User: What surface does this nanobody cover on its target, a bacterial DUF5615 domain-containing protein?

Target: MTLAFYMDEHIHKSITIGLRQRGIDVITVQEDNYTGKADPIILERATELQRVIFTQDEDFLVLANRFQAQGIYFTGVIFAHQQDVTVGNCIRDLELIAQVCEPQDCMNCVQYLPL

Starting nanobody: EVQLVESGGGLVQPGGSLRLSCAASGRITGILAMAWYRQAPGKGRELVAGILPFNARRYADSVKGRFTISRDNAKNTLYLQMNSLRPEDTAVYYCAAVSAGRYRGGGLDPDDMEYWGQGTLVTVSS

Structure prediction before any mutation:
């Protein structure tokens, strides 16, 4: 089983395109019609869809920590500071994570990029 | 280059405990996975435990519930806590790592690992 991703609203579209070209199952917040929703709603939506969210928004780190402390289930968060990655780094690392990890590995966890 | 140095091996009685350490140095950024392997006399190297992204942990069936892998990123050190040791755990234990750029497969096969430590001997005997 490979992971599926949910791409946060502001993620560069080239990352989404690159992942899809490699056969990775990806949808975006925009395609799901969740643009502009509050971060907790977006994270809960990713969980409903059984997708790991990819984001560059530090607010998701705060939210993930809060869910962990409260025992609230989420599928997982992958976070990258915009200044720490390129489009190519994100595509490479997200593909590797999808290849080596399973949903239970990501559950209630945060992974930083670059790897 | 990444350098891996194991320590903590020794002689212990059955039922005892040991904690192995693997200090990593050099260019340690971009490591996809780190793992412990072991090699008993006359046998090949086998996976004992590994750490993957999300801090996901993998264990050989023979050690589940007895061994715990962990990593201290601040010290760049991988640990293996070994409890309830048995004579069949006697082996040379190796630390290994693979970078994201060199990883080519889905498993933690020894042939997929890029860097290896020198090994530390664990003997479990009464």
């Amino acid at each position: 089983m490979t992971l599926a991703f949910y791409m946060d609203e502001h993620i560069h579209k080239s990352i989404t395109i690159g992942l899809r070209q490699r056969g990775i199952d990806v949808i975006t917040v925009q395609e799901d019609n969740y643009t502009g929703k509050a971060d907790p709603i977006i994270l809960e939506r990713a969980t409903e869809l059984q997708r790991v969210i990819f984001t560059q928004d530090e607010d998701f780190l705060v939210l993930a920590n809060r869910f962990q402390a409260q025992g609230i289930y989420f599928t997982g968060v992958i976070f990258a500071h915009q200044q720490d990655v390129t489009v190519g780094n994100c595509i490479r690392d997200l593909e590797l994570i999808a290849q080596v990890c399973e949903p239970q590995d990501c559950m209630n966890c945060v992974q930083y990029l670059p790897l | 280059e990444v350098q891996l140095v194991e320590s903590g091996g020794g002689l212990v009685q059955p039922g005892g405990s040991l904690r192995l350490s693997c200090a990593a140095s050099g260019r340690i950024t971009g490591i996809l996975a780190m793992a412990w392997y072991r090699q008993a006399p006359g046998k090949g190297r086998e996976l004992v435990a590994g750490i993957l992204p999300f801090n996901a942990r993998r264990y050989a069936d023979s050690v589940k519930g007895r061994f715990t892998i962990s990593r201290d990123n601040a010290k760049n050190t991988l640990y293996l806590q070994m409890n309830s040791l048995r004579p069949e755990d006697t082996a040379v234990y190796y630390c290994a790592a693979v970078s994201a750029g060199r990883y080519r497969g889905g498993g933690l096969d020894p042939d997929d690992m890029e860097y290896w430590g020198q090994g530390t001997l664990v003997t479990v005997s009464s």

Reply: It covers a largely hydrophobic patch where helices meet strands. The structures here are computed, and every verdict on binding is a prediction drawn from a modelled interface, with nothing measured. Numbering runs sequentially along each chain, without an antibody scheme.

In the binder's CDR2, P53 rests against target I97, V100, C101 and L115. Binder F54 lies among target I78, I97, D105, C106, C109, V110 and Q111, with a backbone hydrogen bond to Q111. Binder A56 touches target D105, which forms a salt bridge with binder R58. In CDR1, G30 makes a backbone-to-backbone hydrogen bond with target L115. Binder L32, also in CDR1, and Y103 in CDR3 both meet target V100.

Each round tests a mutation against the reference, the best design so far.

User: What does L32->I do in the first round?

Reply: L32->I gives a poorer predicted binder, so the starting design remains the reference. Leucine sits against target V100, whereas isoleucine only grazes L96, V100 and L115. The two are the same size, so branching nearer the backbone probably spoils the fit.

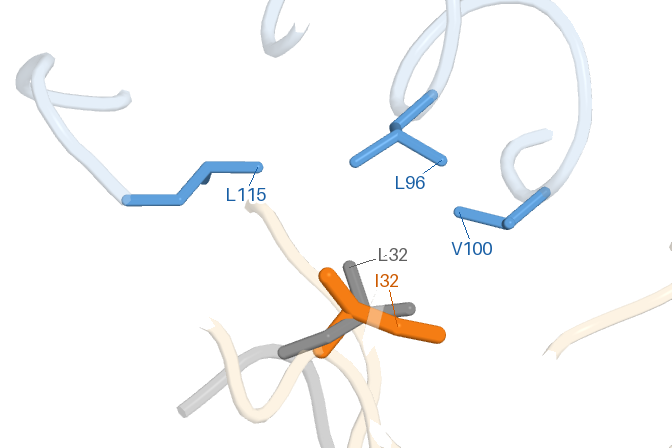
Binder L32->I, with the old side chain gray, the new one orange, and target L96, V100 and L115 blue. In every panel, a dashed line is a polar contact in that particular model; the discussion ignores those that don't recur across predictions.

User: What about P53->I in CDR2?

Reply: With P53->I, the design is a poorer predicted binder. Isoleucine keeps proline's partners, but the surrounding contacts shift: binder L32 trades target V100 for L115, binder L52 gains V100, and binder F54 gains C101. The bulkier residue may push its neighbours into a less favorable arrangement.

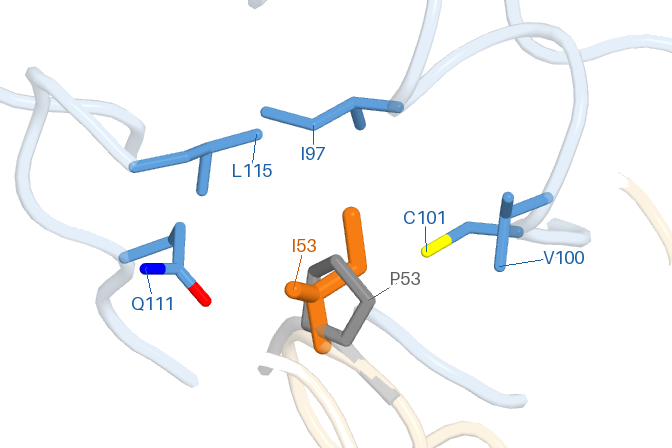
Binder P53->I beside target I97, V100, C101, Q111 and L115.

User: And F54->W next door?

Reply: F54->W makes a poorer predicted binder. Tryptophan retains phenylalanine's contacts and hydrogen bond while also reaching target V52, G76, V77 and C101. Those contacts do not explain the decline, though the larger ring may crowd the site.

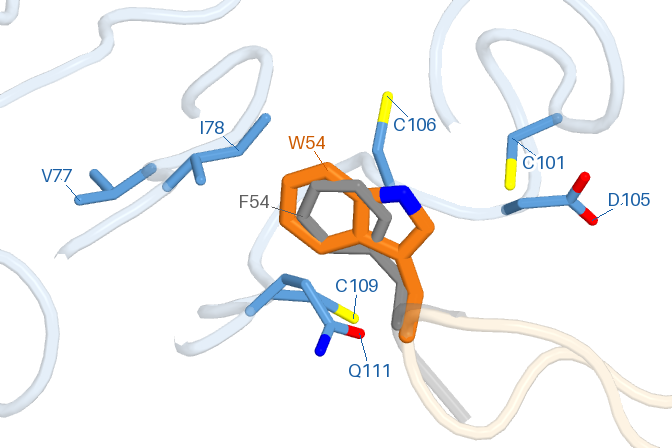
Binder F54->W among target V77, I78, C101, D105, C106, C109 and Q111.

User: How does P53->A fare?

Reply: The P53->A variant is a poorer predicted binder. Where proline fits closely, alanine merely brushes target I97, C101, Q111 and L115. Binder L52 gains contact with target V100, but apparently cannot make up for the missing ring.

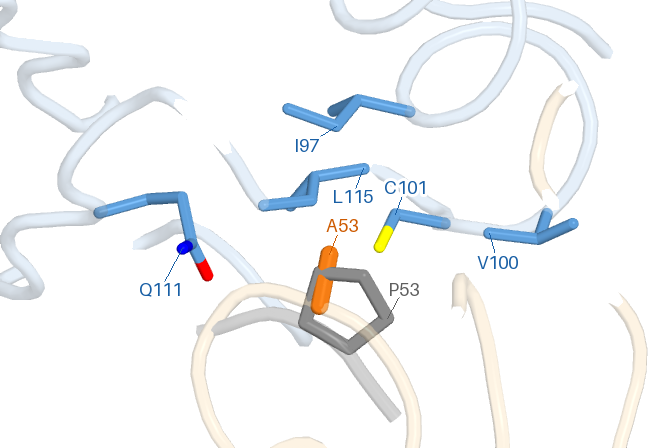
Binder P53->A with target I97, V100, C101, Q111 and L115.

User: What happens with F54->V?

Reply: F54->V yields a far poorer predicted binder. Valine keeps the backbone hydrogen bond and picks up target C101, but loses I78, D105, C109 and V110. Binder L32 also leaves target V100, and binder P53 leaves I97 and C101, suggesting that the aromatic ring helps seat its neighbours.

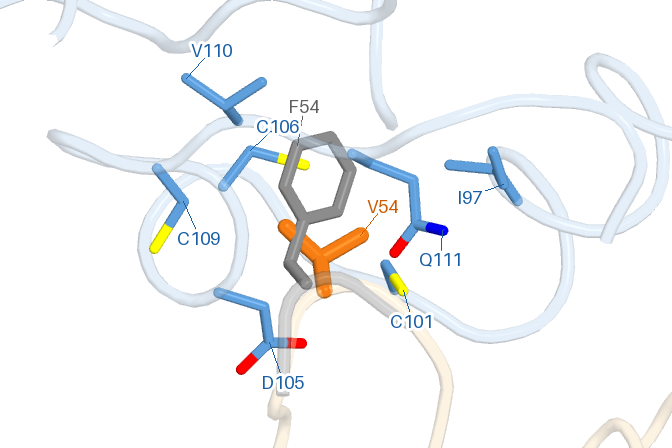
Binder F54->V amid target I97, C101, D105, C106, C109, V110 and Q111.

User: How about P53->H?

Reply: P53->H is a much poorer predicted binder. No reliable bound arrangement emerges, so there are no new contacts to compare. A larger, polar ring plausibly suits proline's hydrophobic surroundings badly.

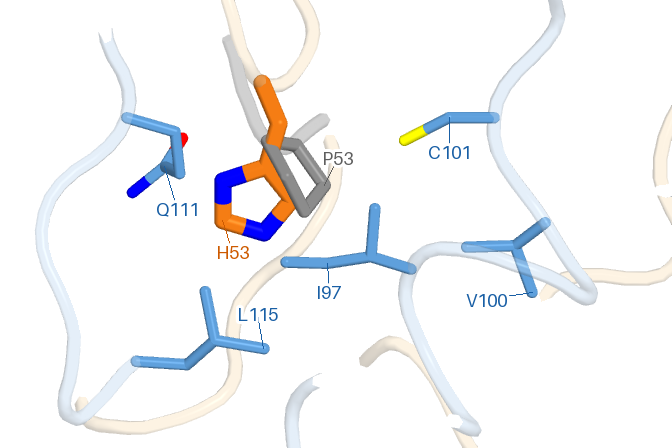
Binder P53->H near target I97, V100, C101, Q111 and L115.

User: What does G101->E do in the binder's CDR3?

Reply: G101->E produces a better predicted binder, which becomes the reference. Glycine has no consistent target partner, while glutamate forms a salt bridge with R92 on a target helix. Binder P53 also gains contact with target Q111. Pairing opposite charges beside the hydrophobic patch is the likely benefit.

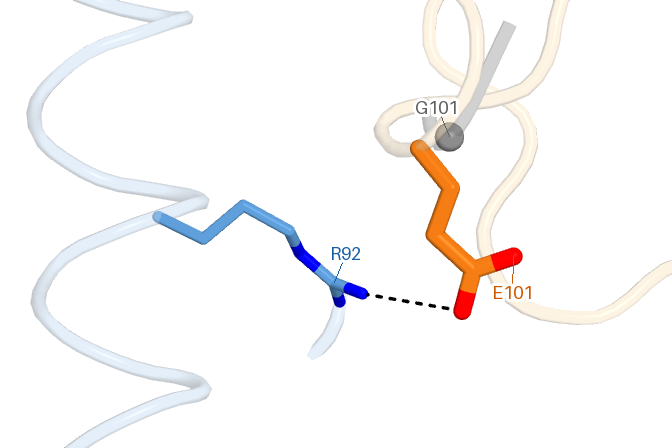
Binder G101->E with target R92.

User: With that glutamate carried forward, what about L32->F?

Reply: L32->F leaves the design a poorer predicted binder. Phenylalanine keeps leucine's contact with target V100 and adds L96 and L115, but binder P53 loses V100. The ring may win its space at proline's expense.

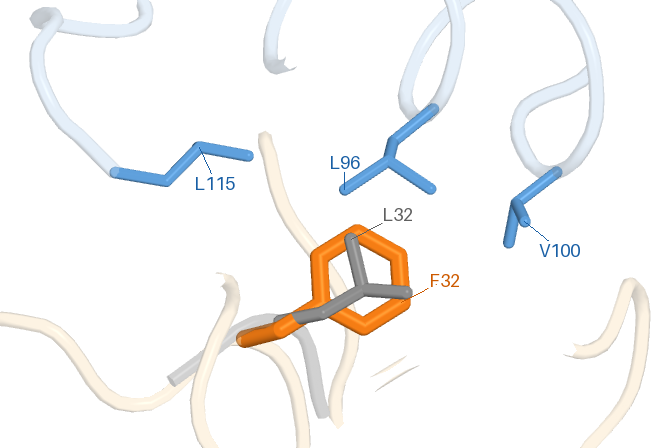
Binder L32->F beside target L96, V100 and L115.

User: And L52->I in CDR2?

Reply: A poorer predicted binder results from L52->I. Leucine only skims target V100, whereas isoleucine presses against V100 and C101. Meanwhile, binder L32 loses V100, so the two binder residues may be competing for room.

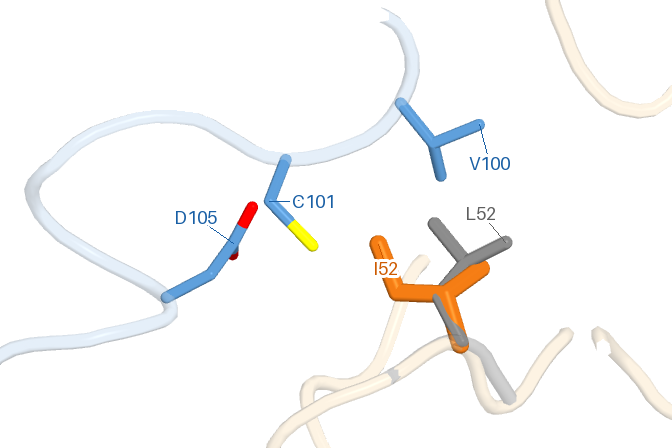
Binder L52->I near target V100, C101 and D105.

User: What comes of P53->T?

Reply: P53->T makes a far poorer predicted binder, with no dependable placement on the target. Proline here touches target I97, V100, C101, Q111 and L115. Threonine adds a hydroxyl and removes the ring's restraint on the backbone, and either could unsettle the loop.

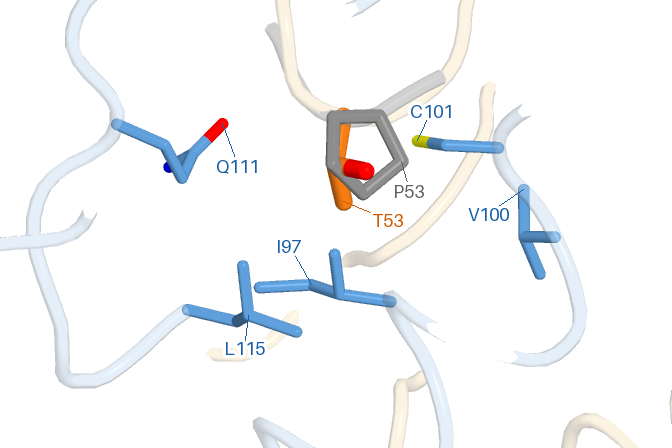
Binder P53->T with target I97, V100, C101, Q111 and L115.

User: And P53->R?

Reply: P53->R is also a far poorer predicted binder. Its position on the target is too uncertain to assign contacts. A long, charged side chain probably cannot fit the compact, mostly nonpolar space that proline fills.

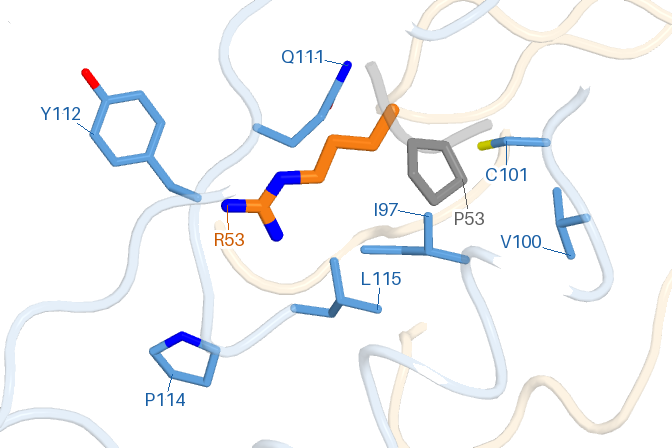
Binder P53->R among target I97, V100, C101, Q111, Y112, P114 and L115.

User: How does L32->I behave now that the binder carries E101?

Reply: In this round, L32->I gives a much poorer predicted binder. Isoleucine lies against target L96 and L115 instead of V100. Binder G30 loses its hydrogen bond with target L115, and binder P53 loses Q111. The altered branching seems to displace the CDR1 backbone.

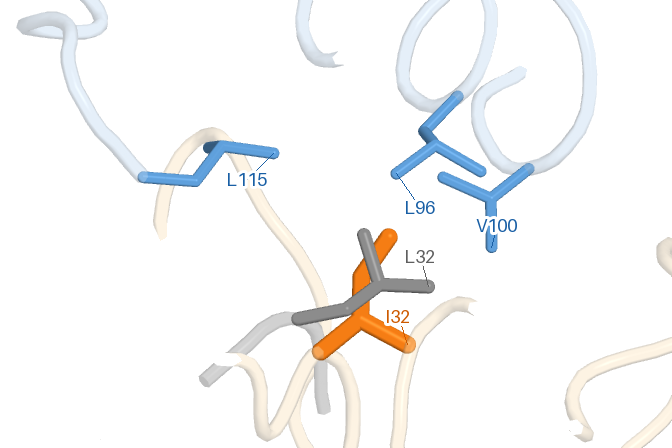
Binder L32->I alongside target L96, V100 and L115.

User: What about R58->K in CDR2?

Reply: R58->K is a far poorer predicted binder. Arginine's salt bridge with target D105 dwindles to a glancing contact, while binder P53 loses target Q111 and binder F54 loses I97. Lysine keeps the positive charge, so arginine's reach and broad hydrogen-bonding tip probably matter.

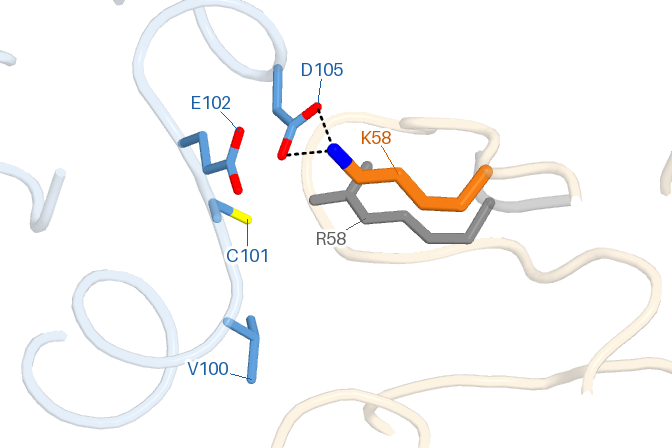
Binder R58->K near target V100, C101, E102 and D105.

User: How does L52->G turn out?

Reply: With L52->G, the design is a much poorer predicted binder and has no trustworthy bound structure. Leucine's faint contact with target V100 hardly explains that. Its side chain may support CDR2, which flexible glycine could loosen.

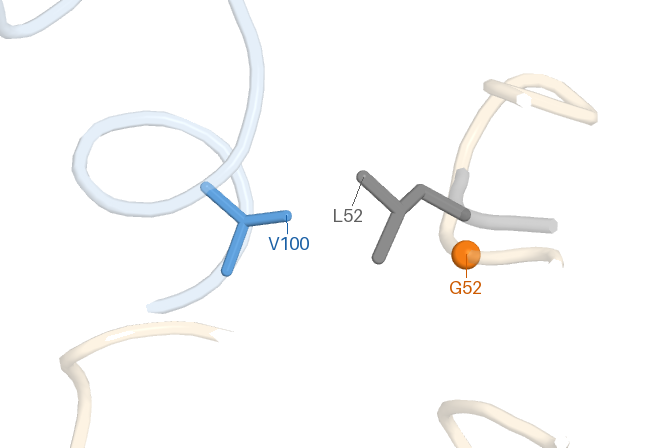
Binder L52->G with target V100.

User: What does D109->S do in the binder's CDR3?

Reply: D109->S gives a comparable predicted binder, so the reference keeps aspartate. Neither residue consistently touches the target. Binder L32 gains contact with target L96, without an evident benefit.

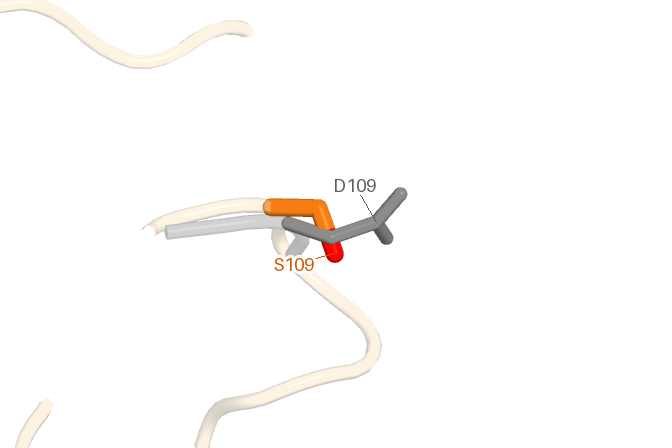
Binder D109->S, with no target residue close enough to draw.

User: And R57->P in CDR2?

Reply: R57->P makes a better predicted binder and joins E101 in the reference. Neither arginine nor proline has a lasting target contact, and binder F54 loses target I97, so contacts do not explain the gain. Proline may steady the loop between binder A56 and R58.

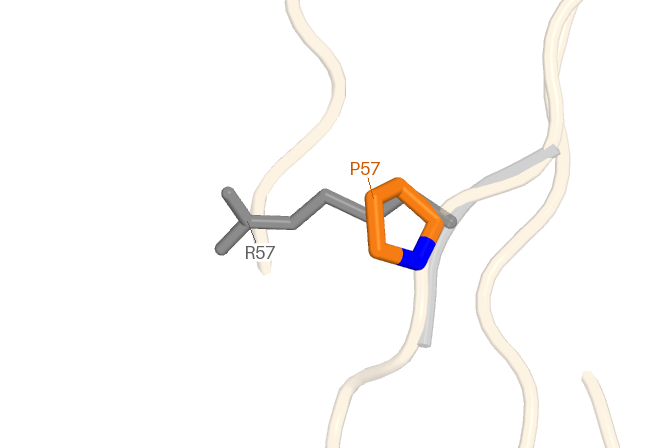
Binder R57->P, with no target residue within drawing range.

User: What happens with A33->M in CDR1?

Reply: The A33->M variant is a better predicted binder and becomes the reference. Alanine makes no regular contact, whereas methionine reaches target V100, although binder P53 loses target Q111. The long, flexible side chain probably helps bury the hydrophobic valine.

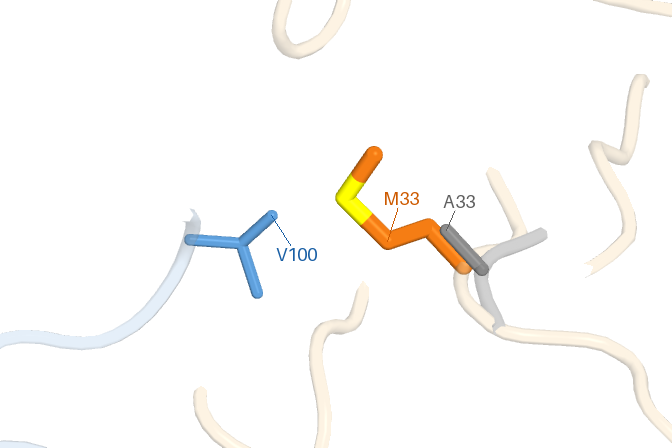
Binder A33->M beside target V100.

User: How does F54->V fare on this reference?

Reply: F54->V gives a poorer predicted binder, so phenylalanine stays. Valine retains target D105, C106, C109 and Q111, including the hydrogen bond, but loses I78 and V110. Both losses also occur in the earlier valine round, suggesting that it is too short to reach these strand residues.

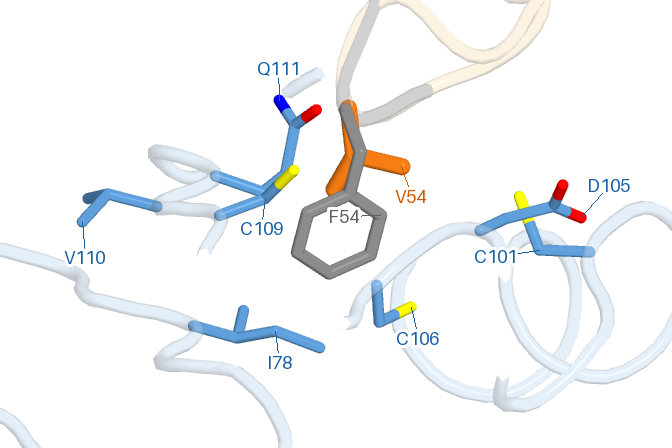
Binder F54->V among target I78, C101, D105, C106, C109, V110 and Q111.

User: Which design is best overall?

Reply: The nanobody carrying G101->E, R57->P and A33->M is a far better predicted binder than the start, and its interface is modelled with confidence.

Final nanobody: EVQLVESGGGLVQPGGSLRLSCAASGRITGILMMAWYRQAPGKGRELVAGILPFNAPRYADSVKGRFTISRDNAKNTLYLQMNSLRPEDTAVYYCAAVSAERYRGGGLDPDDMEYWGQGTLVTVSS

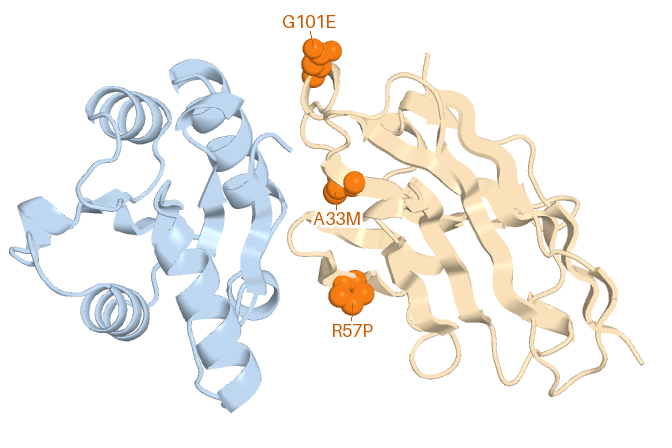
The whole final complex, with the target pale blue, the binder pale orange and side chains that differ from the start as orange spheres.

User: What does this target want from a binder?

Reply: The predictions favor closely fitted hydrophobic side chains, flanked by salt bridges. In CDR2, that means compact proline at 53 against target I97, V100 and C101, and phenylalanine at 54, reaching target I78 and V110 while its backbone bonds to Q111. Binder L32, M33 and Y103 gather around target V100, and binder G30 holds the backbone of target L115.

For charge pairing, the predictions favor arginine at binder position 58 opposite target D105, and glutamate at binder position 101 opposite target R92. They also prefer leucine at 52 and proline at 57 in the binder, perhaps for loop shape.

On the binder, they argue against replacing P53, shrinking or enlarging F54, putting isoleucine or phenylalanine at 32, putting isoleucine or glycine at 52, and using lysine at 58. Fit appears to matter more than extra contact, since several mutations touch more of the target yet give poorer predicted binders.